# Antibody Fv design against an IraD/Gp25-like domain-containing protein

The target is an IraD/Gp25-like domain-containing protein from Lachnospiraceae.

Target sequence: MAVVFVGFDYMNEEIVAEIKRNVTALLETPEGSCPGDRAYGISFDFVDMPINVAKNLAALSVIDKLEVYEPRVELKEITTETDLESGHLKNIYLIGPNKDYEETEADEE

Starting Fv, with heavy and light chains each numbered sequentially: VH: EVQLVESGGGVVQPGRSLRLSCAASGFIIGLDAMHWVRQAPGKGPEWVAVIKRLRGGTHSADSVKGRFTISRDNSFNTLYLQMNSLGPEDTAVYYCARESVSISDNKVTPGETFWGQGTLVTVSS VL: QSVLTQPPSVSGAPGQRVTISCTGSSSKTGDGKSIHWYQQLPGRAPKLLIFDNNKRASGVPDRFSGSKSGTSASLAITGLQTEDEAYYYCQSKDRGVRGMVFGGGTKVTVL

Predicted starting complex, target first:
């Protein structure tokens, strides 16, 4: 899978780097593989389904996980392409700022 | 056509339990986030709990945490709310609500919400 | 929980325009949030009018419109009709856990 970050130019570069690390780690981790948090990561159970069904299920899973683990971003678009090296399908996730996110005193740290 | 039909409401004494059901049709219940929302007489709606799409987990409002459990049965396309240790403050009409997402032309946007007609729960001695 | 503030009531004559404000806390849930609007007729379930700030739900007349600026969202009803007399609620998402946060409601009275 691939992740593209758009629309973060207005943010502090250190914060953007943190966001990119958090999102990349989340999306690359299989759900259930983290002993300290079995919900962390995303499900890969639907990779063998028809392409439109698999894409929609992948998007739905990513939406829910971002809201929990990196609420400063949201999924804007999802596309599916053939990976020329493997011949398998891969999802491309377009990630942008979450316009609904608001900092609180508890979250300012 | 999307339909949500709540059932299982009634009059119960304080301290008792009640299980609400929400039968869904016209969509696959496991693919959307599903909510319970309640509305006490003369008051506005109050969110109670959510079960997220797929295996995204559950969350509940602080006012019901530890007492209420949201769940679903995908085989029967049905959402549930198990309500334990009921008190008078839990008297309300309980609605189930669907939160959908639109994925069109690769774009991911919020979809429409849809609510059932509600089922009344009255907690009185 | 987070608070969305609405005026308790607004009124207008038939054919007039009324607006209902929905304001969130500057440090909590209101600013930047997607806002939904519901109409609730007496004895009925809430019915979605506007979702994602300004999108009309299926079957909702175009005299209902939504807008948002900063921490404040607004529902406008133009061409006010007697059947528009109802309670109107704004709703946002609770950050972090994806719950719903509702405003206290606004009664629209048609004079």

All structures and effects on binding described here are computed predictions rather than experimental measurements.

## Step 1. Heavy K52->L and light G96->A

Heavy K52 in CDR-H2 grazes target D64, and light G96 in CDR-L3 grazes target E67. With leucine and alanine in their places, predicted binding is essentially unchanged, and neither edit is kept. Heavy L52 packs against D64, light A96 has no stable contact, and heavy L31 gains target L60. The added packing apparently brings no net benefit.

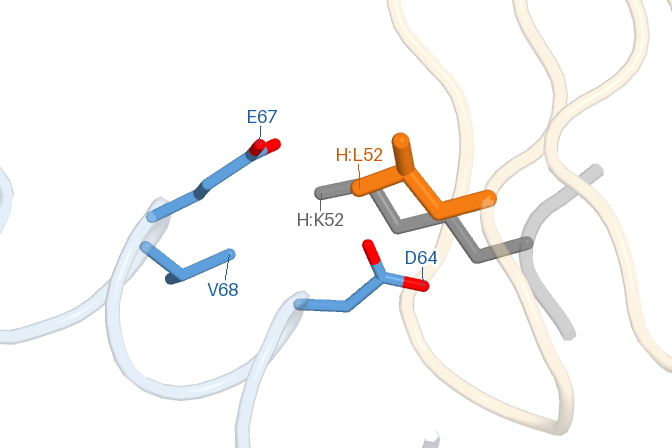
Heavy K52->L near target D64, E67 and V68, with the old side chain gray, the new one orange and target residues blue. These views use one predicted model apiece and draw its polar contacts as dashes; the discussion ignores those that don't recur across predictions.

## Step 2. Heavy N106->L and light T29->I

Heavy N106 in CDR-H3 hydrogen-bonds to target K55, pairs backbone to backbone with I78, and rests against I78 and T79. Light T29 in CDR-L1 makes no lasting contact. Predicted affinity is far lower, and both edits are dropped. The complex cannot be modelled reliably. Leucine's inability to hydrogen-bond to K55 is a plausible cause, although the light edit may contribute.

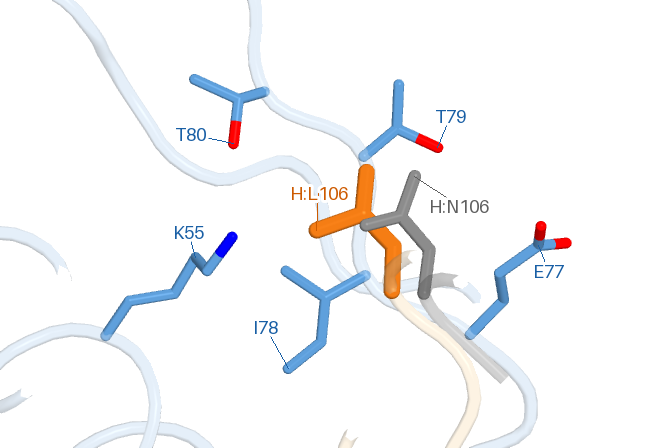
Heavy N106->L near target K55, E77, I78, T79 and T80.

## Step 3. Heavy L31->F

Heavy L31 in CDR-H1 lies against L57 on a target helix. Computed binding holds about level with phenylalanine, so leucine stays. The ring keeps the L57 contact, and heavy V101 picks up target L60. This spot seems to accept either hydrophobic side chain without rewarding extra size.

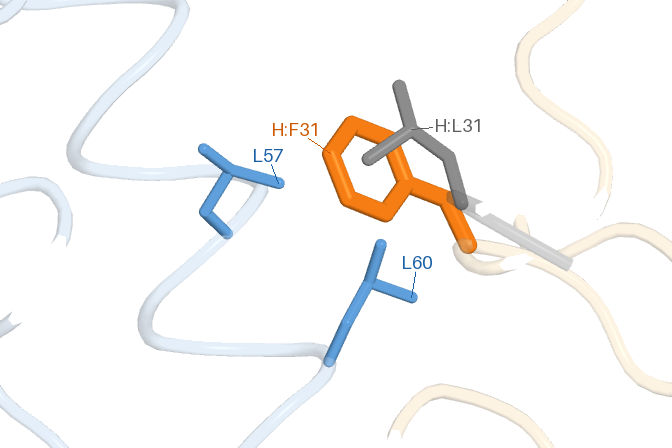
Heavy L31->F beside target L57 and L60.

## Step 4. Light R95->V

Light R95 in CDR-L3 leans on Y101 and E102 in a target loop. Predicted binding is improved, and the edit enters the working design. Valine packs against target D100 and Y101, while heavy L31 gains target L60. The arginine formed no salt bridge despite its acidic surroundings, so a compact, less flexible side chain may serve this packing role better.

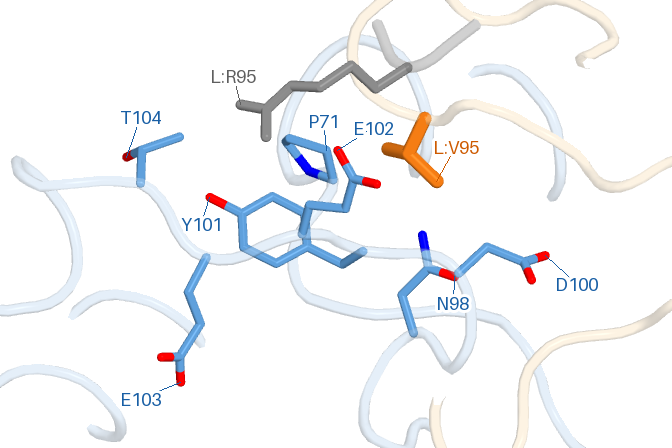
Light R95->V near the target loop containing D100, Y101 and E102.

## Step 5. Heavy K52->Y and heavy V108->D

Heavy K52 now touches target D64 and forms a salt bridge with E67. Heavy V108 in CDR-H3 contacts target I63, L75, K76 and E77, and its backbone hydrogen-bonds to that of K76. Computed binding goes down sharply, and the pair is discarded. No dependable pose emerges. Aspartate may be costly to bury beside I63 and L75, and tyrosine may crowd the helix, but their effects cannot be separated.

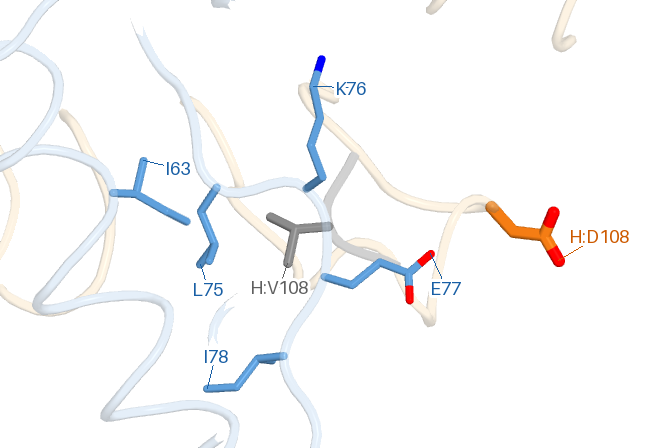
Heavy V108->D overlaid on the earlier design's pose, with target I63 and L75 through I78.

## Step 6. Light K93->A

Light K93 in CDR-L3 forms a salt bridge with target E67 and touches D100. With alanine, predicted affinity is much lower, so lysine is retained. The variant's placement on the target is uncertain. This single edit suggests that a long, positive side chain between these acidic residues is an important anchor.

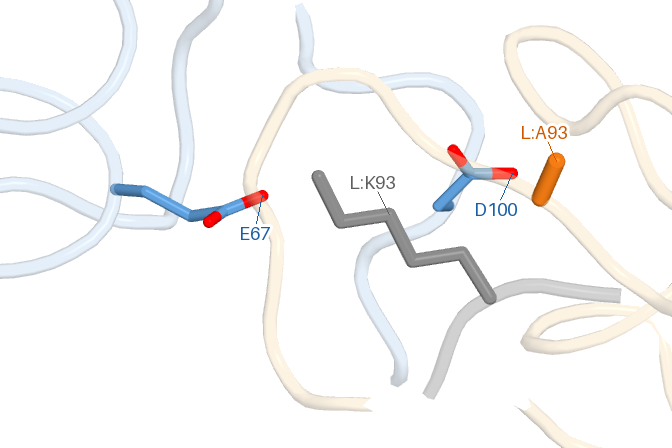
Light K93->A overlaid on the earlier design's pose, with target E67 and D100.

## Step 7. Heavy V101->F

Heavy V101 in CDR-H3 sits against target I63. Predicted binding is greatly reduced, and the working design keeps valine. Phenylalanine reaches target A59, L60 and I63, but heavy L54 loses target S61, heavy I103 loses N56, and heavy K107 loses a salt bridge to E77. The ring probably wedges against the helix and displaces its neighbours, costing more than it adds.

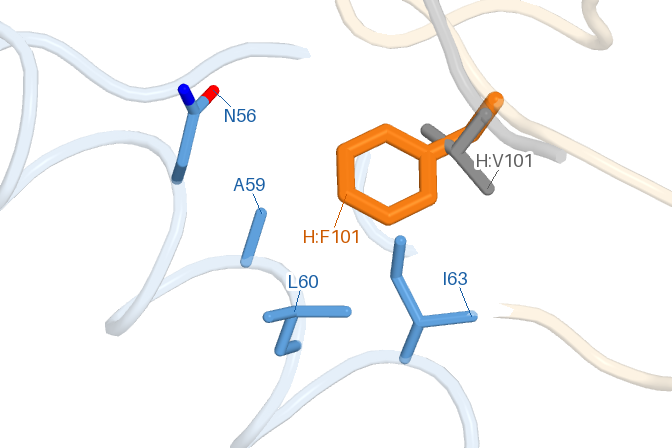
Heavy V101->F against target N56, A59, L60 and I63.

## Step 8. Heavy K52->S and light G96->R

Heavy K52 contacts target D64 and pairs with E67, while light G96 has no persistent partner. Computed binding goes up, and both edits are carried forward. Heavy S52 only brushes D64, and light R96 only brushes target E102. Heavy R53 gains a salt bridge to E67 while losing its salt bridge and backbone hydrogen bond to D64. Serine may make room for this shift, and the new arginine may suit the acidic surface, but neither edit can be credited alone.

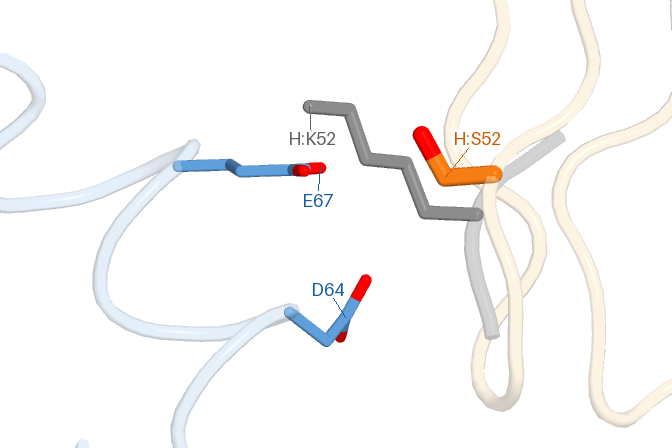
Heavy K52->S near target D64 and E67.

## Step 9. Heavy N106->I and heavy V108->Q

Both residues pair with the backbone of a target strand, heavy N106 at I78 and heavy V108 at K76. N106 also hydrogen-bonds to target K55, and V108 packs along L75 to E77. Predicted affinity is far lower, and neither edit survives. There is no trustworthy pose to inspect. Removing a polar bond at one position and adding polarity beside L75 at the other could each unsettle the strand pairing.

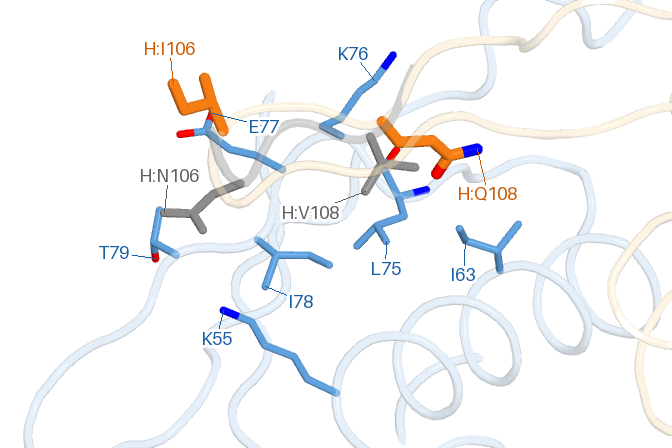
Heavy N106->I and V108->Q near target K55, I63 and L75 through T79.

## Step 10. Heavy V108->W and light D52->Y

Heavy V108 lies along target L75 to E77, and light D52 in CDR-L2 forms a salt bridge with target K99. Predicted binding is strongly reduced, so the working design stands. The binding mode is unresolved. Tryptophan may be too large for the space beside the strand, and tyrosine cannot preserve the salt bridge; either could account for the loss.

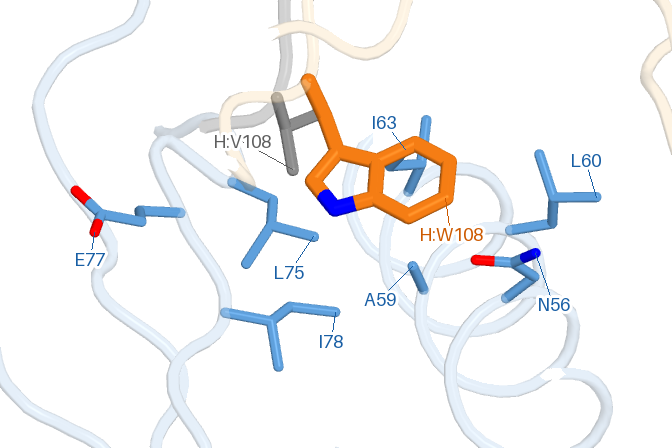
Heavy V108->W near target residues including L60, I63, L75 and I78.

## Step 11. Light D31->G

Light D31 in CDR-L1 has no consistent target contact. Predicted binding is effectively unchanged, and the edit is not adopted. Glycine makes no stable contact either, as expected for a position outside the interface.

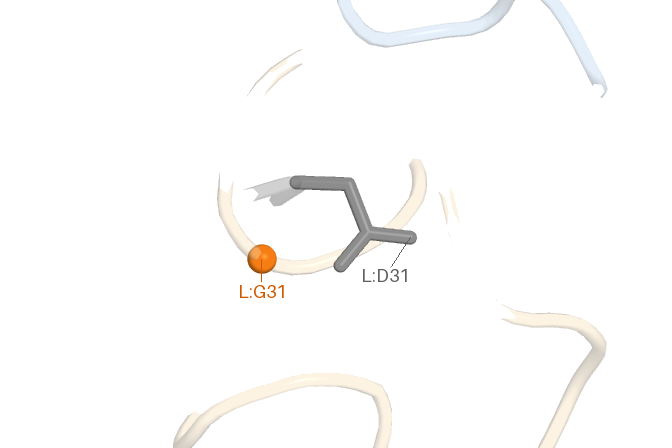
Light D31->G, with no target residue close enough to be drawn.

## Step 12. Heavy L54->I

Heavy L54 in CDR-H2 rests on target L60 and S61. Computed binding stays about the same, and leucine remains. Isoleucine keeps L60 but loses S61, suggesting that the hydrophobic contact matters more than the exact branching of the side chain.

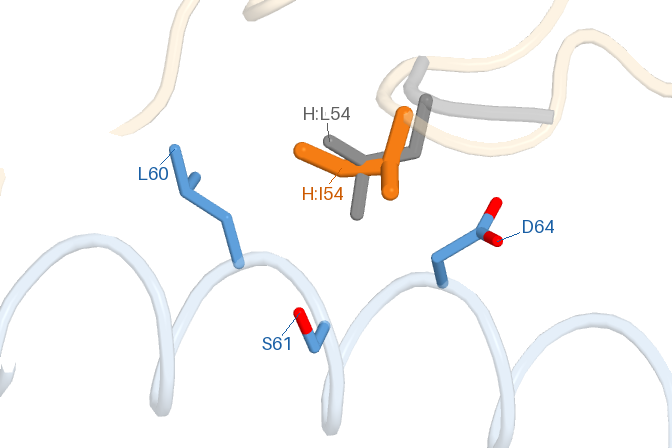
Heavy L54->I beside target L60, S61 and D64.

## Step 13. Heavy R53->E

Heavy R53 in CDR-H2 packs against target L60 and D64 and forms a salt bridge with E67. Reversing its charge sends computed binding down steeply, and the edit is rejected. No convincing complex is obtained. Glutamate would face both D64 and E67, likely turning attraction into repulsion.

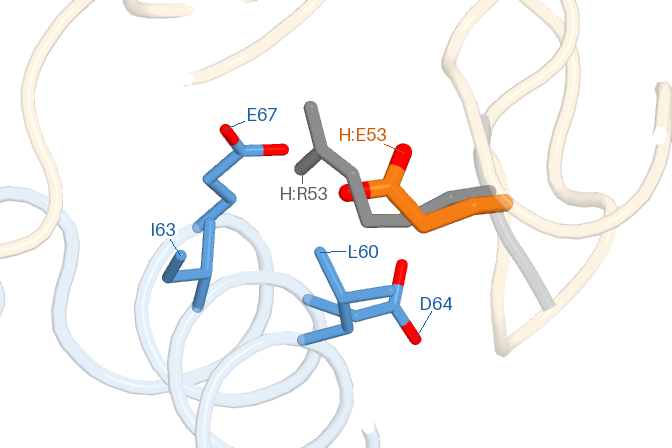
Heavy R53->E overlaid on the earlier design's pose, with target L60, I63, D64 and E67.

## Step 14. Heavy V108->K

Heavy V108 packs along target L75 to E77 and shares a backbone hydrogen bond with K76. Predicted affinity is lower with lysine, so valine stays. Lysine preserves that bond, touches target I63 and L75, and adds a salt bridge to E74. Among other shifts, heavy I103 trades target N56 for A59 and I78, and heavy N106 loses its packing on I78. The salt bridge apparently cannot replace the fit of valine, whose compact, branched shape suits a strand.

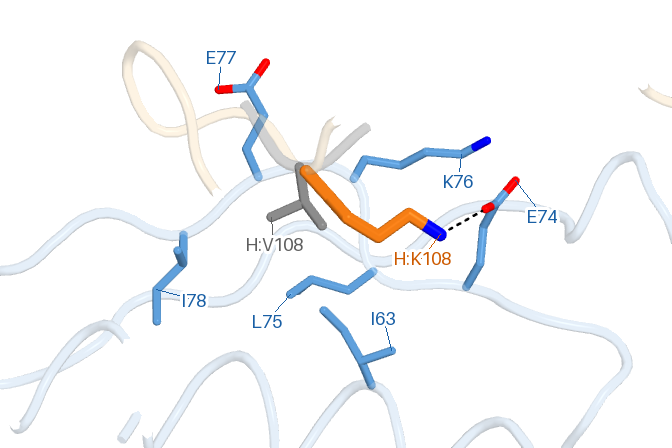
Heavy V108->K near target I63 and E74 through I78.

## Step 15. Heavy R55->L and light R96->S

Heavy R55 in CDR-H2 forms a salt bridge with target E31 but also lies near the positive K65. Light R96 skims target E102. Predicted binding is about unchanged, and both arginines remain. Heavy L55 packs against K65, and light S96 has no stable contact. Relief of repulsion may offset the lost salt bridge, and neither arginine appears indispensable.

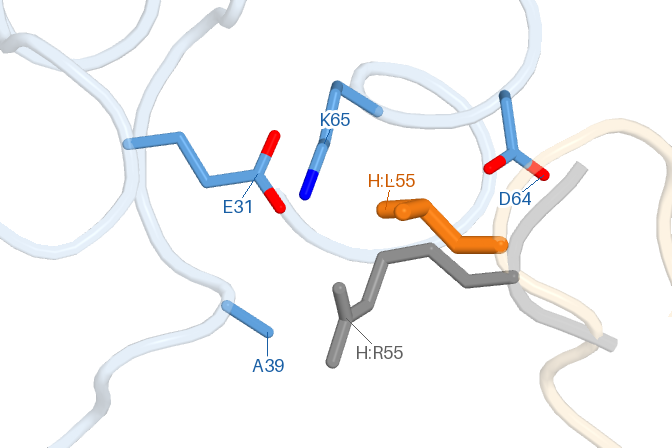
Heavy R55->L near target E31, A39, D64 and K65.

## Step 16. Heavy P110->Y

Heavy P110 in CDR-H3 makes no sustained contact with the target. Predicted affinity is higher with tyrosine, which joins the working design. The new residue packs against target I63 and hydrogen-bonds to the backbone of L75. Heavy V101 shifts from target I63 to L60, and heavy I103 gains I78. Tyrosine probably helps by linking the target's helix and strand from a previously idle position.

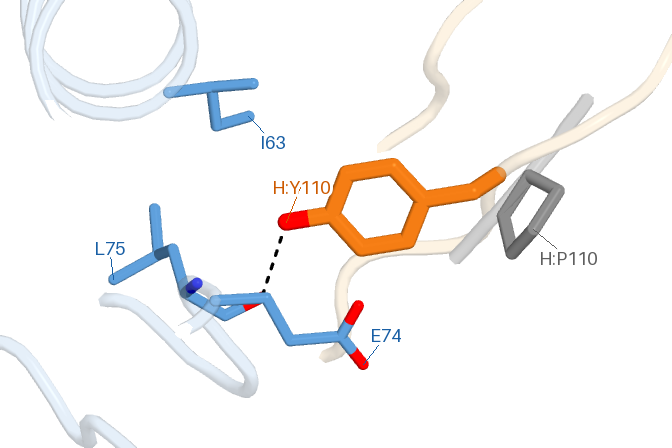
Heavy P110->Y near target I63, E74 and L75.

## Step 17. Heavy R53->K and heavy Y110->H

Heavy R53 packs against target L60 and D64 and now forms salt bridges with both D64 and E67. Heavy Y110 contacts target I63 and the L75 backbone. Computed binding goes down, and both edits are set aside. Lysine retains the packing and the E67 bridge but loses the bridge to D64, while histidine keeps both of tyrosine's contacts. Arginine's broader charged group may span the two acids better, though the smaller ring could also contribute.

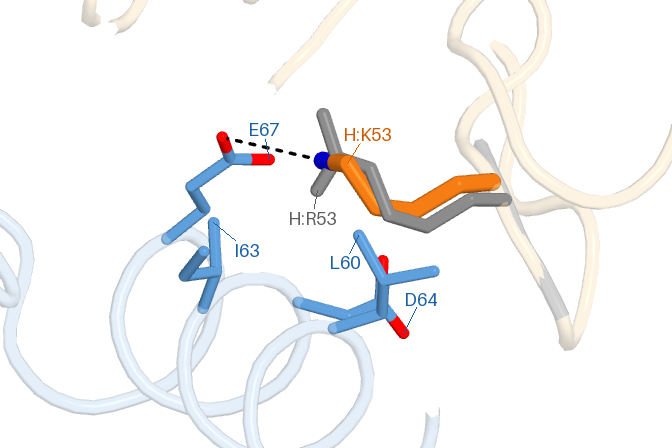
Heavy R53->K near target L60, I63, D64 and E67.

## The resulting design and what the target favors

The best design carries heavy K52->S and P110->Y with light R95->V and G96->R. Its interface is modelled with confidence, and its predicted affinity is much higher than that of the starting Fv.

Final sequence: VH: EVQLVESGGGVVQPGRSLRLSCAASGFIIGLDAMHWVRQAPGKGPEWVAVISRLRGGTHSADSVKGRFTISRDNSFNTLYLQMNSLGPEDTAVYYCARESVSISDNKVTYGETFWGQGTLVTVSS VL: QSVLTQPPSVSGAPGQRVTISCTGSSSKTGDGKSIHWYQQLPGRAPKLLIFDNNKRASGVPDRFSGSKSGTSASLAITGLQTEDEAYYYCQSKDVRVRGMVFGGGTKVTVL

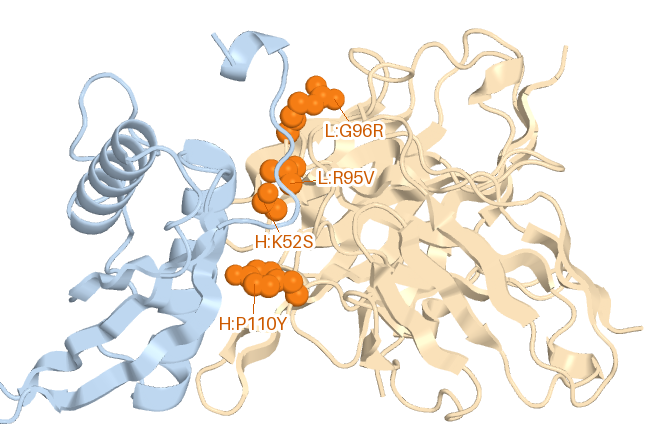
The final complex, with the target pale blue, the binder pale orange and side chains that differ from the start as orange spheres.

The predictions favor positive side chains facing the target's acidic helix residues D64 and E67, especially arginine at heavy 53 and lysine at light 93. Light R98 reaches the same pair, although it is never varied. Along the target strand, they favor backbone pairing through a compact valine at heavy 108 and a polar asparagine at heavy 106, though the latter is only changed alongside other edits.

Around target L60 and I63, the preferred residues are hydrophobic and sized to the available space: valine at heavy 101, and tyrosine at heavy 110, where it also hydrogen-bonds to the L75 backbone. Valine at light 95 suits the target loop at D100 and Y101. Heavy 31 and 54 tolerate the hydrophobic swaps tried.

The predictions argue against an acid at heavy 53, truncation of light K93, a large ring at heavy 101, and charged or bulky replacements at heavy 108. An extra contact is unlikely to pay when it disturbs those around it.